Designing a helical minibinder against a bacterial DUF6079 protein

The target was a bacterial protein containing a DUF6079 domain, and the sequence used may represent just one domain of it. The site was a largely helical surface with adjoining loops, where nonpolar side chains lay among acidic ones.

Target sequence: METAPFCPHCSFKPAAESSSTPAGAILEALDDELDRLLSEWTQTLLANLDDPTTKENLKLLKSQSRELVDNFLQNKALPDELDYDFIQALREVLSGLVKIEVKIDALKTALLKGGTPVTMEELKKRFDDHLSDLTKGKDLSKVRIVLE

Starting binder: GLLSELADDLFELRALSFSSIEGIQDGFKIIRRYLDAYSDDPDLKKLRKEFDAAEALLDAAADEISDEEIALAAAVLSKLPRALFIAAFRRNQ

Predicted complex (target, then binder):
């Protein structure tokens, strides 16, 4: 190709790098840098997700959100379209979640403390009050309750 | 925060047509906001320099941009949201 080493026969009409469009060259350089960054940073993100603490956080995601992160881990590539659900799932798993373990016996005790029989409305109130006590002072958007 | 703002602008970006120079220019303006927010990120320094040069050229010489160059710009705009998304995660970890 004309980009090969210069020869005397070709010197009169050197490859005209100045005749290639400046916009094309700039846009290609930007495209190449994006490819480099995407590859490098996707690998870093995958490595950060391959962490014992992050794997525990993954178990605390809602099933739909967990599937989105699992698909990313399996495909080793960001989805073509980044939507709110995917972004939120990654934020939750990487920023941390608050696990609150609730023993069934403790829940039973809390629900029975006011006596039975009980109306549906009072039972709901006892449940809500108990959850409020357990989650007091915590960011509810990050709380995940595990029954055991 | 920056991640939620990025998500909102990604939806705005999807509504643009990248078959014309005007749509390309609008796409670059949307992305400009994120690059300005990351102006202190050394890992983005080269990207920011090249983005600035591309945006300036598109603004100054829009009538001279070929269909092939519009297609290159569209390809760039399809990759930028993913790169900026990862940059935002790296910053907020």
């Amino acid at each position: 190709m004309e980009t090969a080493p210069f020869c005397p026969h070709c010197s009169f009409k050197p490859a005209a790098e100045s005749s290639s469009t400046p916009a094309g060259a700039i846009l290609e350089a930007l495209d190449d840098e994006l490819d480099r960054l995407l590859s490098e940073w996707t690998q870093t993100l995958l490595a950060n997700l391959d962490d014992p603490t992050t794997k525990e956080n993954l178990k605390l995601l809602k099933s739909q959100s967990r599937e989105l992160v699992d698909n990313f881990l399996q495909n080793k590539a960001l989805p073509d379209e980044l939507d709110y659900d995917f972004i939120q799932a990654l934020r939750e798993v990487l920023s941390g979640l608050v696990k609150i373990e609730v023993k069934i016996d403790a829940l039973k005790t809390a629900l029975l403390k006011g006596g039975t029989p009980v109306t549906m409305e009072e039972l709901k109130k006892r449940f809500d009050d108990h959850l409020s006590d357990l989650t007091k002072g915590k960011d509810l958007s990050k709380v995940r309750i595990v029954l055991e | 925060g920056l991640l939620s703002e990025l998500a909102d602008d990604l939806f705005e970006l999807r509504a643009l047509s990248f078959s014309s120079i005007e749509g390309i220019q609008d796409g670059f303006k949307i992305i400009r906001r994120y690059l300005d927010a990351y102006s202190d990120d050394p890992d983005l320094k080269k990207l920011r320099k090249e983005f600035d040069a591309a945006e300036a050229l598109l603004d100054a010489a829009a009538d001279e941009i070929s269909d092939e160059e519009i297609a290159l710009a569209a390809a760039v705009l399809s990759k930028l949201p993913r790169a900026l998304f990862i940059a935002a995660f790296r910053r907020n970890q």

The 93-residue binder faced the site with its first, third and fourth helices. Every structure and every effect on binding described here came from computation, and none from experiment. Each mutant was built from the best design so far, called the baseline, and compared with it. Mutations were always in the binder, and the residues named as their contacts belong to the target.

The first mutant was L80M+Q93F. Leu80, in helix 4, rested against the target's Leu34, while Gln93, in the terminal loop, grazed Asn48 and Leu94. One would expect this mutant to bind far more weakly than the baseline. It could not be placed reliably on the target, so no new contacts could be read and neither mutation could be singled out.

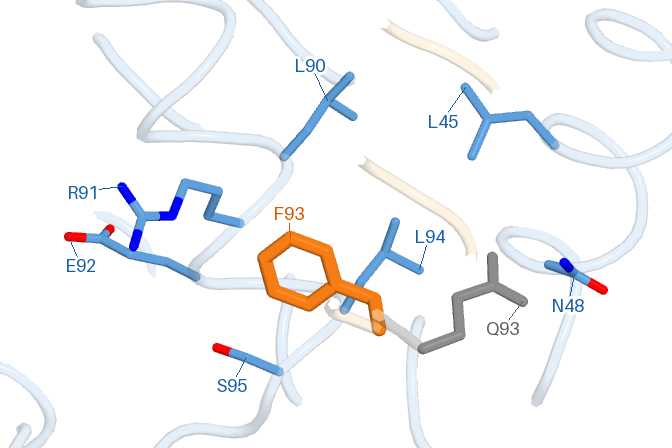
Q93F laid onto the baseline's pose near target Asn48, Arg91 and Leu94, with the old side chain gray, the new one orange and target residues blue. Only one of the repeated predictions is pictured each time, with dashes for its possible hydrogen bonds; some don't hold up in repeat predictions, and the text doesn't count them.

In L47M+F51N, both mutations fell in helix 3. Leu47 lay against the target's Leu30, Leu34 and Leu37, and Phe51 brushed Leu30. With these changes, binding was likely to be much poorer. No dependable binding arrangement emerged. Putting polar asparagine beside a leucine patch, or flexible methionine within it, may have unsettled the packing.

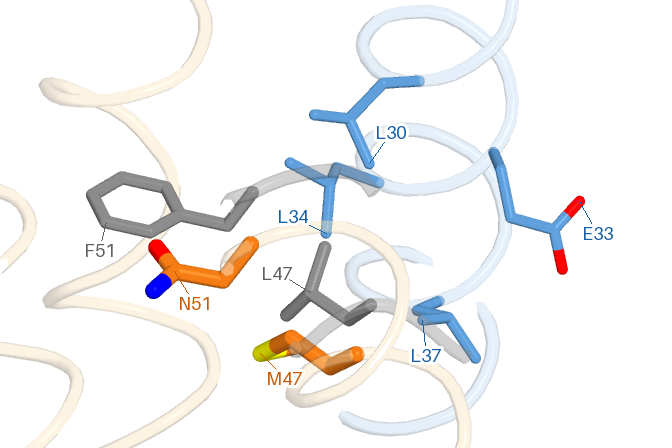
L47M+F51N beside target Leu30, Glu33, Leu34 and Leu37.

F28L+A53R changed Phe28 in helix 2, which skimmed the target's Leu27, and Ala53 in helix 3, which touched Ile26. The verdict was a predicted loss. Leu28 had no lasting contact, Arg53 still met Ile26, and the binder's Val76 lost the target's Leu34. Shrinking a mostly inward-facing phenylalanine may have disturbed the binder's own core.

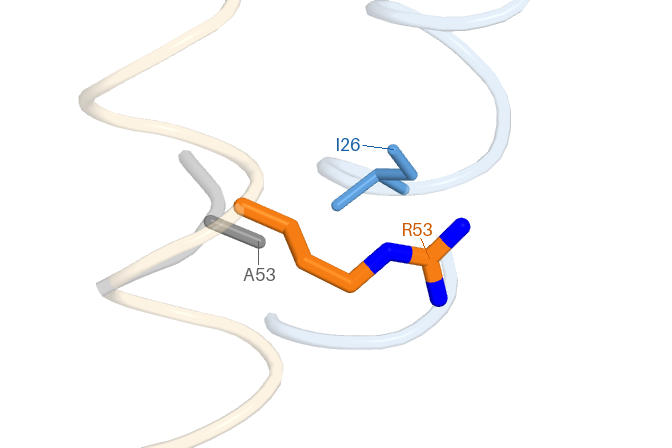
A53R beside target Ile26.

L47G+F85Y replaced Leu47, on the target's leucine patch, and Phe85 in helix 4, which sat against Leu82, Ile87 and Leu90. One would expect a much weaker binder than the baseline. Its position on the target was uncertain. Glycine removes the side chain and destabilizes helices, while tyrosine brings a hydroxyl into nonpolar surroundings, so either could have been responsible.

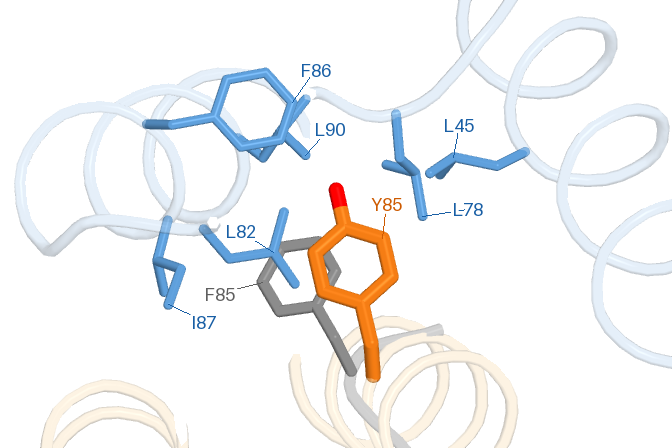
F85Y laid onto the baseline's pose among target Leu82, Ile87 and Leu90.

R90L+N92S altered Arg90, which leaned on the target's Trp41 from the end of helix 4, and Asn92, a loop residue with no regular partner. Binding was likely to be better, and the mutant became the baseline. Leu90 kept Trp41 and added Thr44 and Leu45, while Ser92 stayed clear. Leucine probably suited this largely nonpolar patch better than a charged side chain, although it was not tested alone.

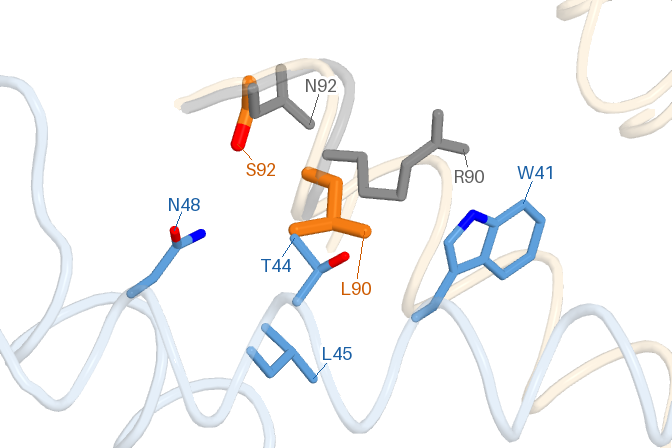
R90L+N92S with target Trp41, Thr44, Leu45 and Asn48.

A88M+F89A changed neighbors in helix 4. Ala88 had no consistent contact, whereas Phe89 lay against the target's Leu45, Leu90, Arg91 and Leu94. The verdict was a predicted gain, and both mutations were carried forward. Met88 remained unengaged and Ala89 only grazed Leu94. Elsewhere, the binder's Lys46 formed a salt bridge with Glu33, and Val76 regained Leu34. Removing the ring may have let the helices settle differently, but the local contacts did not explain the gain.

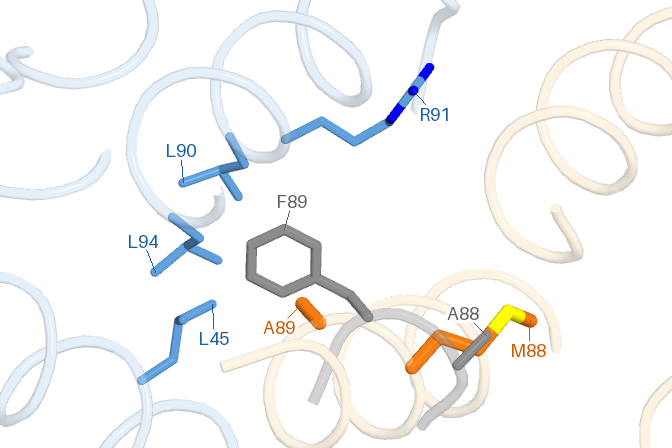
A88M+F89A with target Leu45, Leu90, Arg91 and Leu94.

D9E+D43P involved Asp9 in helix 1, which did not engage the target, and Asp43 near the start of helix 3, which brushed Leu37 and Trp41. One would expect this mutant to bind more weakly than the baseline. Glu9 found no partner. Pro43 rested on Trp41, but the binder's Leu44 lost that tryptophan, and Lys46 and Leu47 lost packing against Glu33. Proline's rigid backbone may have shifted the start of the helix.

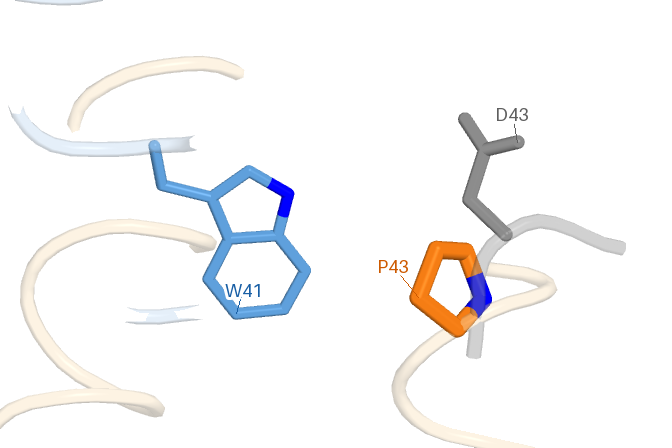
D43P beside target Trp41.

A83L+I86V returned to helix 4, where Ala83 touched the target's Leu38 and Ile86 met Trp41, Thr42 and Leu78. With this pair, binding was likely to improve, and the mutant became the baseline. Leu83 spanned Leu37, Leu38 and Trp41, while Val86 contacted Trp41, Leu45 and Leu78. Leucine plausibly filled space that alanine had left empty, with the smaller valine making room one turn away.

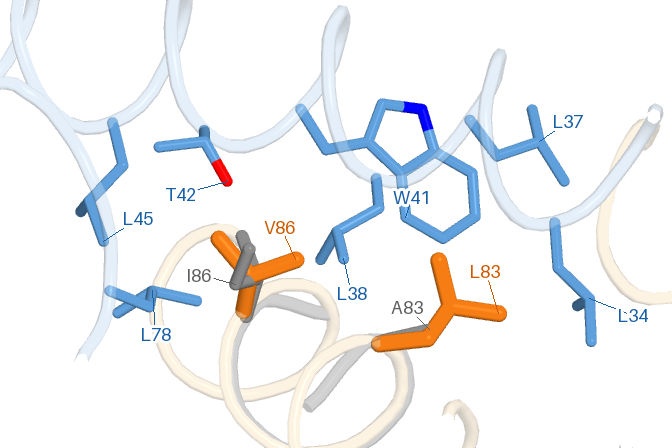
A83L+I86V among target Leu37, Leu38, Trp41, Leu45 and Leu78.

E50Y+L57T lay in helix 3. Glu50 skimmed the target's Ile26, Leu30 and Glu33, and Leu57 covered Pro22, Ala23 and Ile26. The predicted verdict was neutral, so the baseline stood. Tyr50 settled against Ala29 and Leu30, but Thr57 kept only Ala23. Packing gained at one position may have offset packing lost at the other.

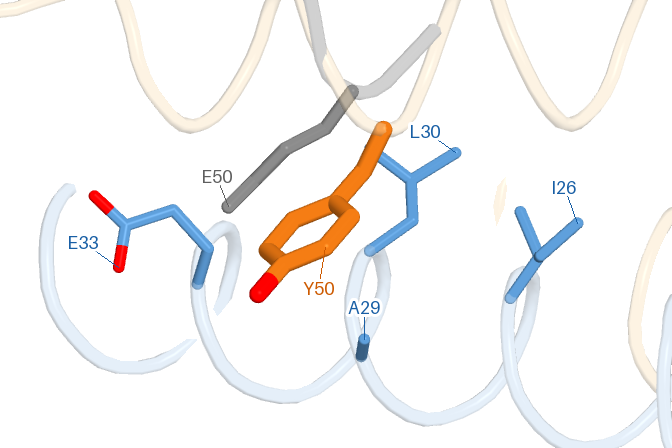
E50Y near target Ile26, Ala29, Leu30 and Glu33.

D8R+K46E+A53R changed Asp8, which had no partner, Lys46, which formed a salt bridge with the target's Glu33, and Ala53, now only just reaching Ile26. One would expect binding about as tight as the baseline's, and the mutant was not kept. Arg8 and Glu46 made no lasting contacts, while Arg53 lay against Ile26. The salt bridge was apparently dispensable, or its loss was compensated. The result also suggested that Arg53 need not have caused the earlier predicted loss with F28L.

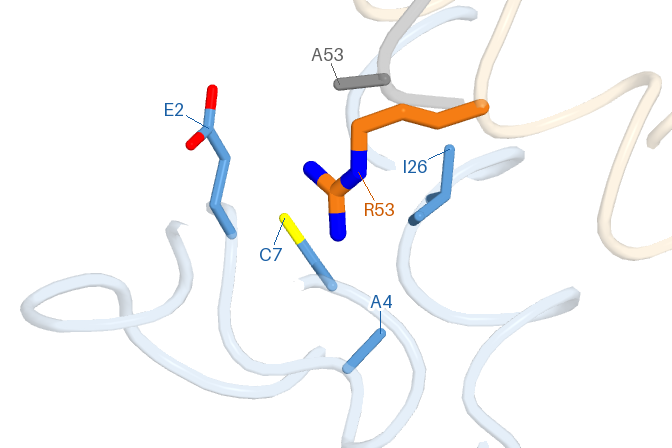
A53R with target Ile26, Glu2, Ala4 and Cys7.

In R14V+A75F, Arg14 of helix 1 had hydrogen-bonded to the backbone of the target's Leu82, and Ala75 of helix 4 had grazed Asp31. Binding was likely to be comparable, and the baseline was retained. Val14 lost the hydrogen bond and only brushed Leu82 and Ile87, while Phe75 reached Phe12, Lys13 and Pro14, outside the main site. The new packing may merely have balanced what was given up.

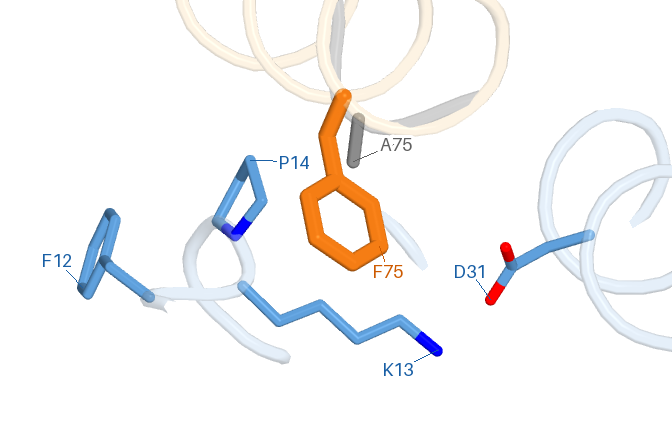
A75F with target Phe12, Lys13, Pro14 and Asp31.

D8R+A73V+F85L combined the unengaged Asp8 with two helix 4 positions. Ala73 touched the target's Leu27, and Phe85 lay among Leu78, Leu82, Phe86, Ile87 and Leu90. The verdict was a predicted gain, making this the baseline. Arg8 remained free, Val73 kept Leu27, and Leu85 retained only Leu82 and Ile87. Meanwhile, the binder's Leu3 picked up Tyr84, Ile87 and Gln88. The smaller residue at 85 may have let helix 1 approach more closely, though the mutations' contributions could not be separated.

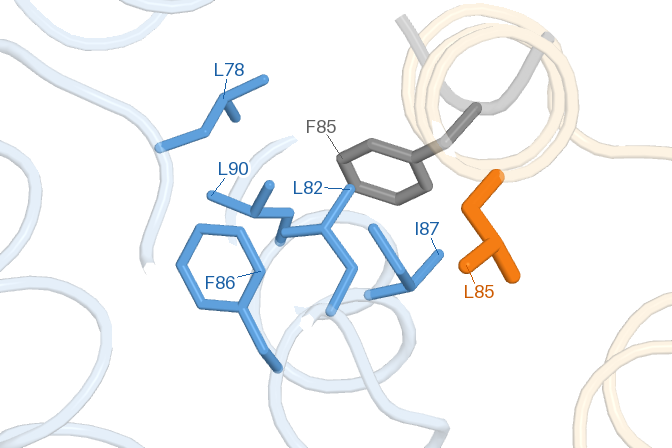
F85L among target Leu78, Leu82, Phe86, Ile87 and Leu90.

A53D+L58F changed Ala53, at the edge of the target's Ile26, and Leu58, which rested on Ala23 from helix 3. One would expect far weaker binding than the baseline's. Neither new residue held a contact, and the binder's Ala54 lost Ile26. Aspartate may have been a poor neighbor for isoleucine on an acidic helix, or the ring may not have fitted where leucine did.

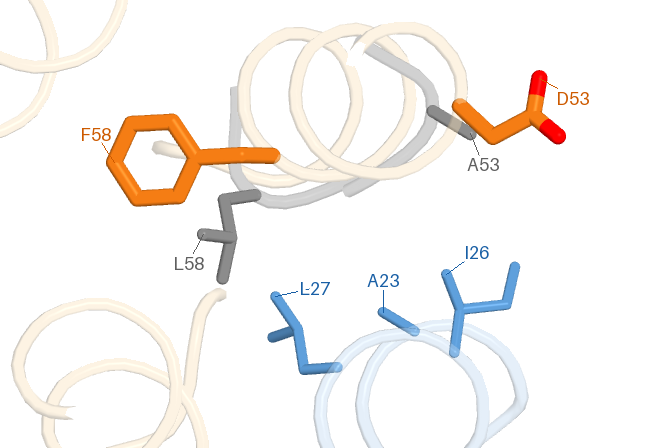
A53D+L58F near target Ala23, Ile26 and Leu27.

D43S+A53V altered Asp43, which now lay against the target's Leu37 and Trp41 despite the like charge of nearby Glu33, and Ala53, beside Ile26. Binding was likely to be much poorer. Ser43 only skimmed Arg36 and Leu37. Val53 met Ile26, but the binder's Ala54 lost Leu27. Lost contact with Trp41, or valine's poorer fit in a helix, may have outweighed any relief of repulsion.

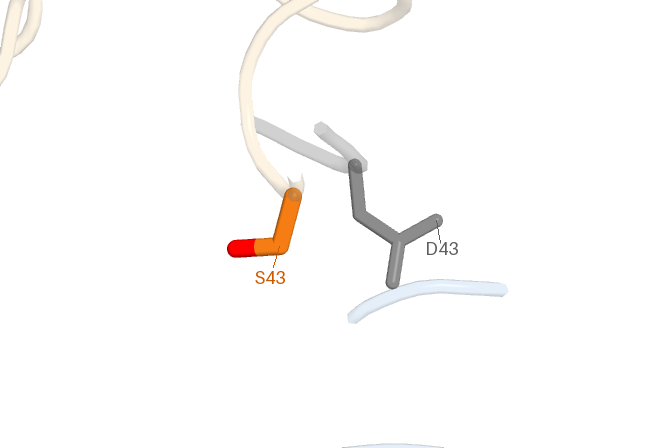
D43S, with the baseline binder laid onto the mutant's pose and no target residue near enough to draw.

R82M+M88Y fell in helix 4. Arg82 touched the target's Leu38 and Leu82 and hydrogen-bonded to the backbone of Pro79 and Asp80, while Met88 brushed Ile87 and Arg91. The verdict was a large predicted loss. Met82 kept only Leu82, although Tyr88 lay against Ile87 and Arg91 and made a backbone hydrogen bond with the latter. Methionine cannot donate arginine's side-chain hydrogen bonds, so losing the hold on the target's loop was the likeliest cause.

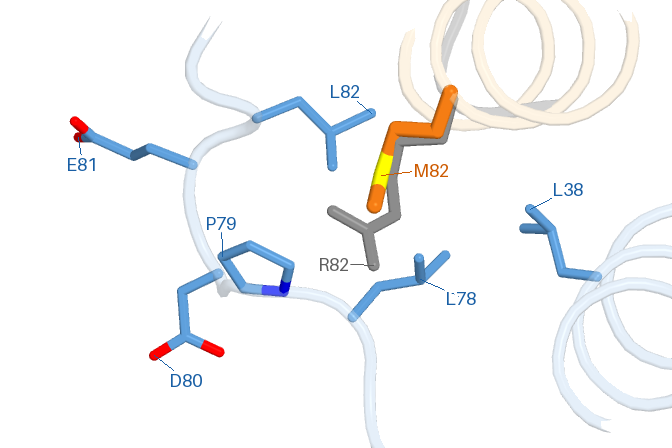
R82M with target Leu38, Pro79, Asp80 and Leu82.

D41M+D43F replaced Asp41, a loop residue grazing the target's Trp41, and Asp43, which met Leu37 and Trp41. One would expect this mutant to bind far more weakly than the baseline. Met41 had no lasting contact, Phe43 kept Leu37 and Trp41, and the binder's Leu47 lost Leu37. These contacts hardly explained so large a change. Aspartates often stabilize the start of a helix, and such a role would fit the predicted losses in every mutant that replaced Asp43.

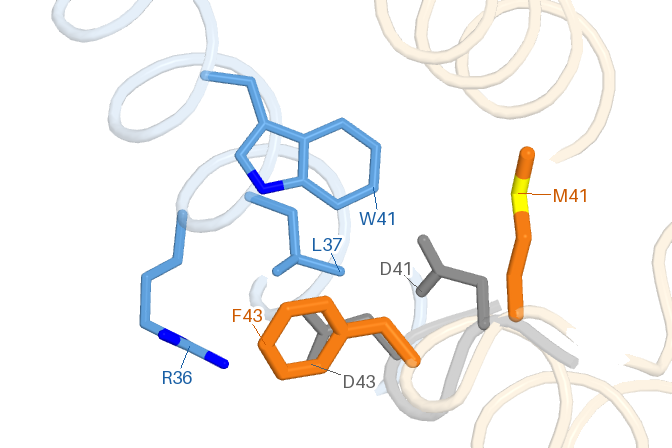
D41M+D43F near target Arg36, Leu37 and Trp41.

The best design was therefore the one carrying D8R+A73V+A83L+F85L+I86V+A88M+F89A+R90L+N92S. It was predicted to bind far better than the starting binder, with a confidently modelled interface.

Final binder: GLLSELARDLFELRALSFSSIEGIQDGFKIIRRYLDAYSDDPDLKKLRKEFDAAEALLDAAADEISDEEIALVAAVLSKLPRLLLVAMALRSQ

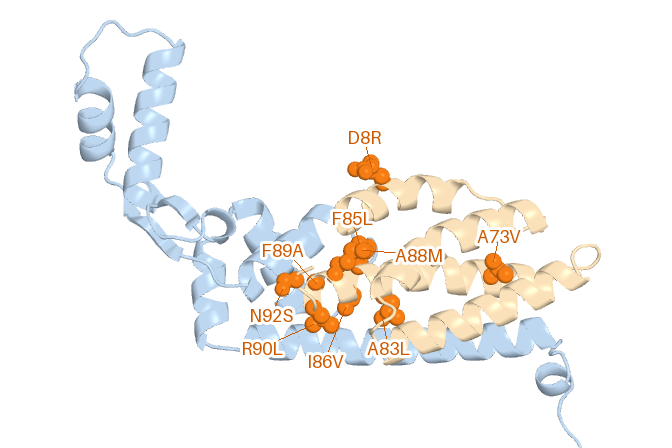
The final complex, with the target pale blue, the binder pale orange and side chains that differ from the start as orange spheres.

The predictions favored medium-sized aliphatic side chains along binder helix 4. Leu83, Val86 and Leu90 surrounded the target's Trp41, Leu85 met Leu82 and Ile87, and Leu72, Val73, Val76 and Leu80 followed the stretch from Leu27 to Leu34. The binder's Leu47 and Leu58 added packing from helix 3, and its Leu3 reached the target's Tyr84 and Ile87. More bulk was not always favored, since the phenylalanines at binder positions 85 and 89 gave way to leucine and alanine.

Among polar residues, the predictions favored keeping the binder's Arg82 against the backbone of the target's Pro79 and Asp80, and Asp43 near the start of helix 3. The binder's Lys79, paired with Asp31 and Asp35, and Glu69, hydrogen-bonded to Thr21, persisted but were never varied. The predictions argued against replacing binder Leu47 or Asp43, stripping the hydrogen-bond donors from position 82, or placing aspartate or valine at 53, though each warning came from mutations made in combination.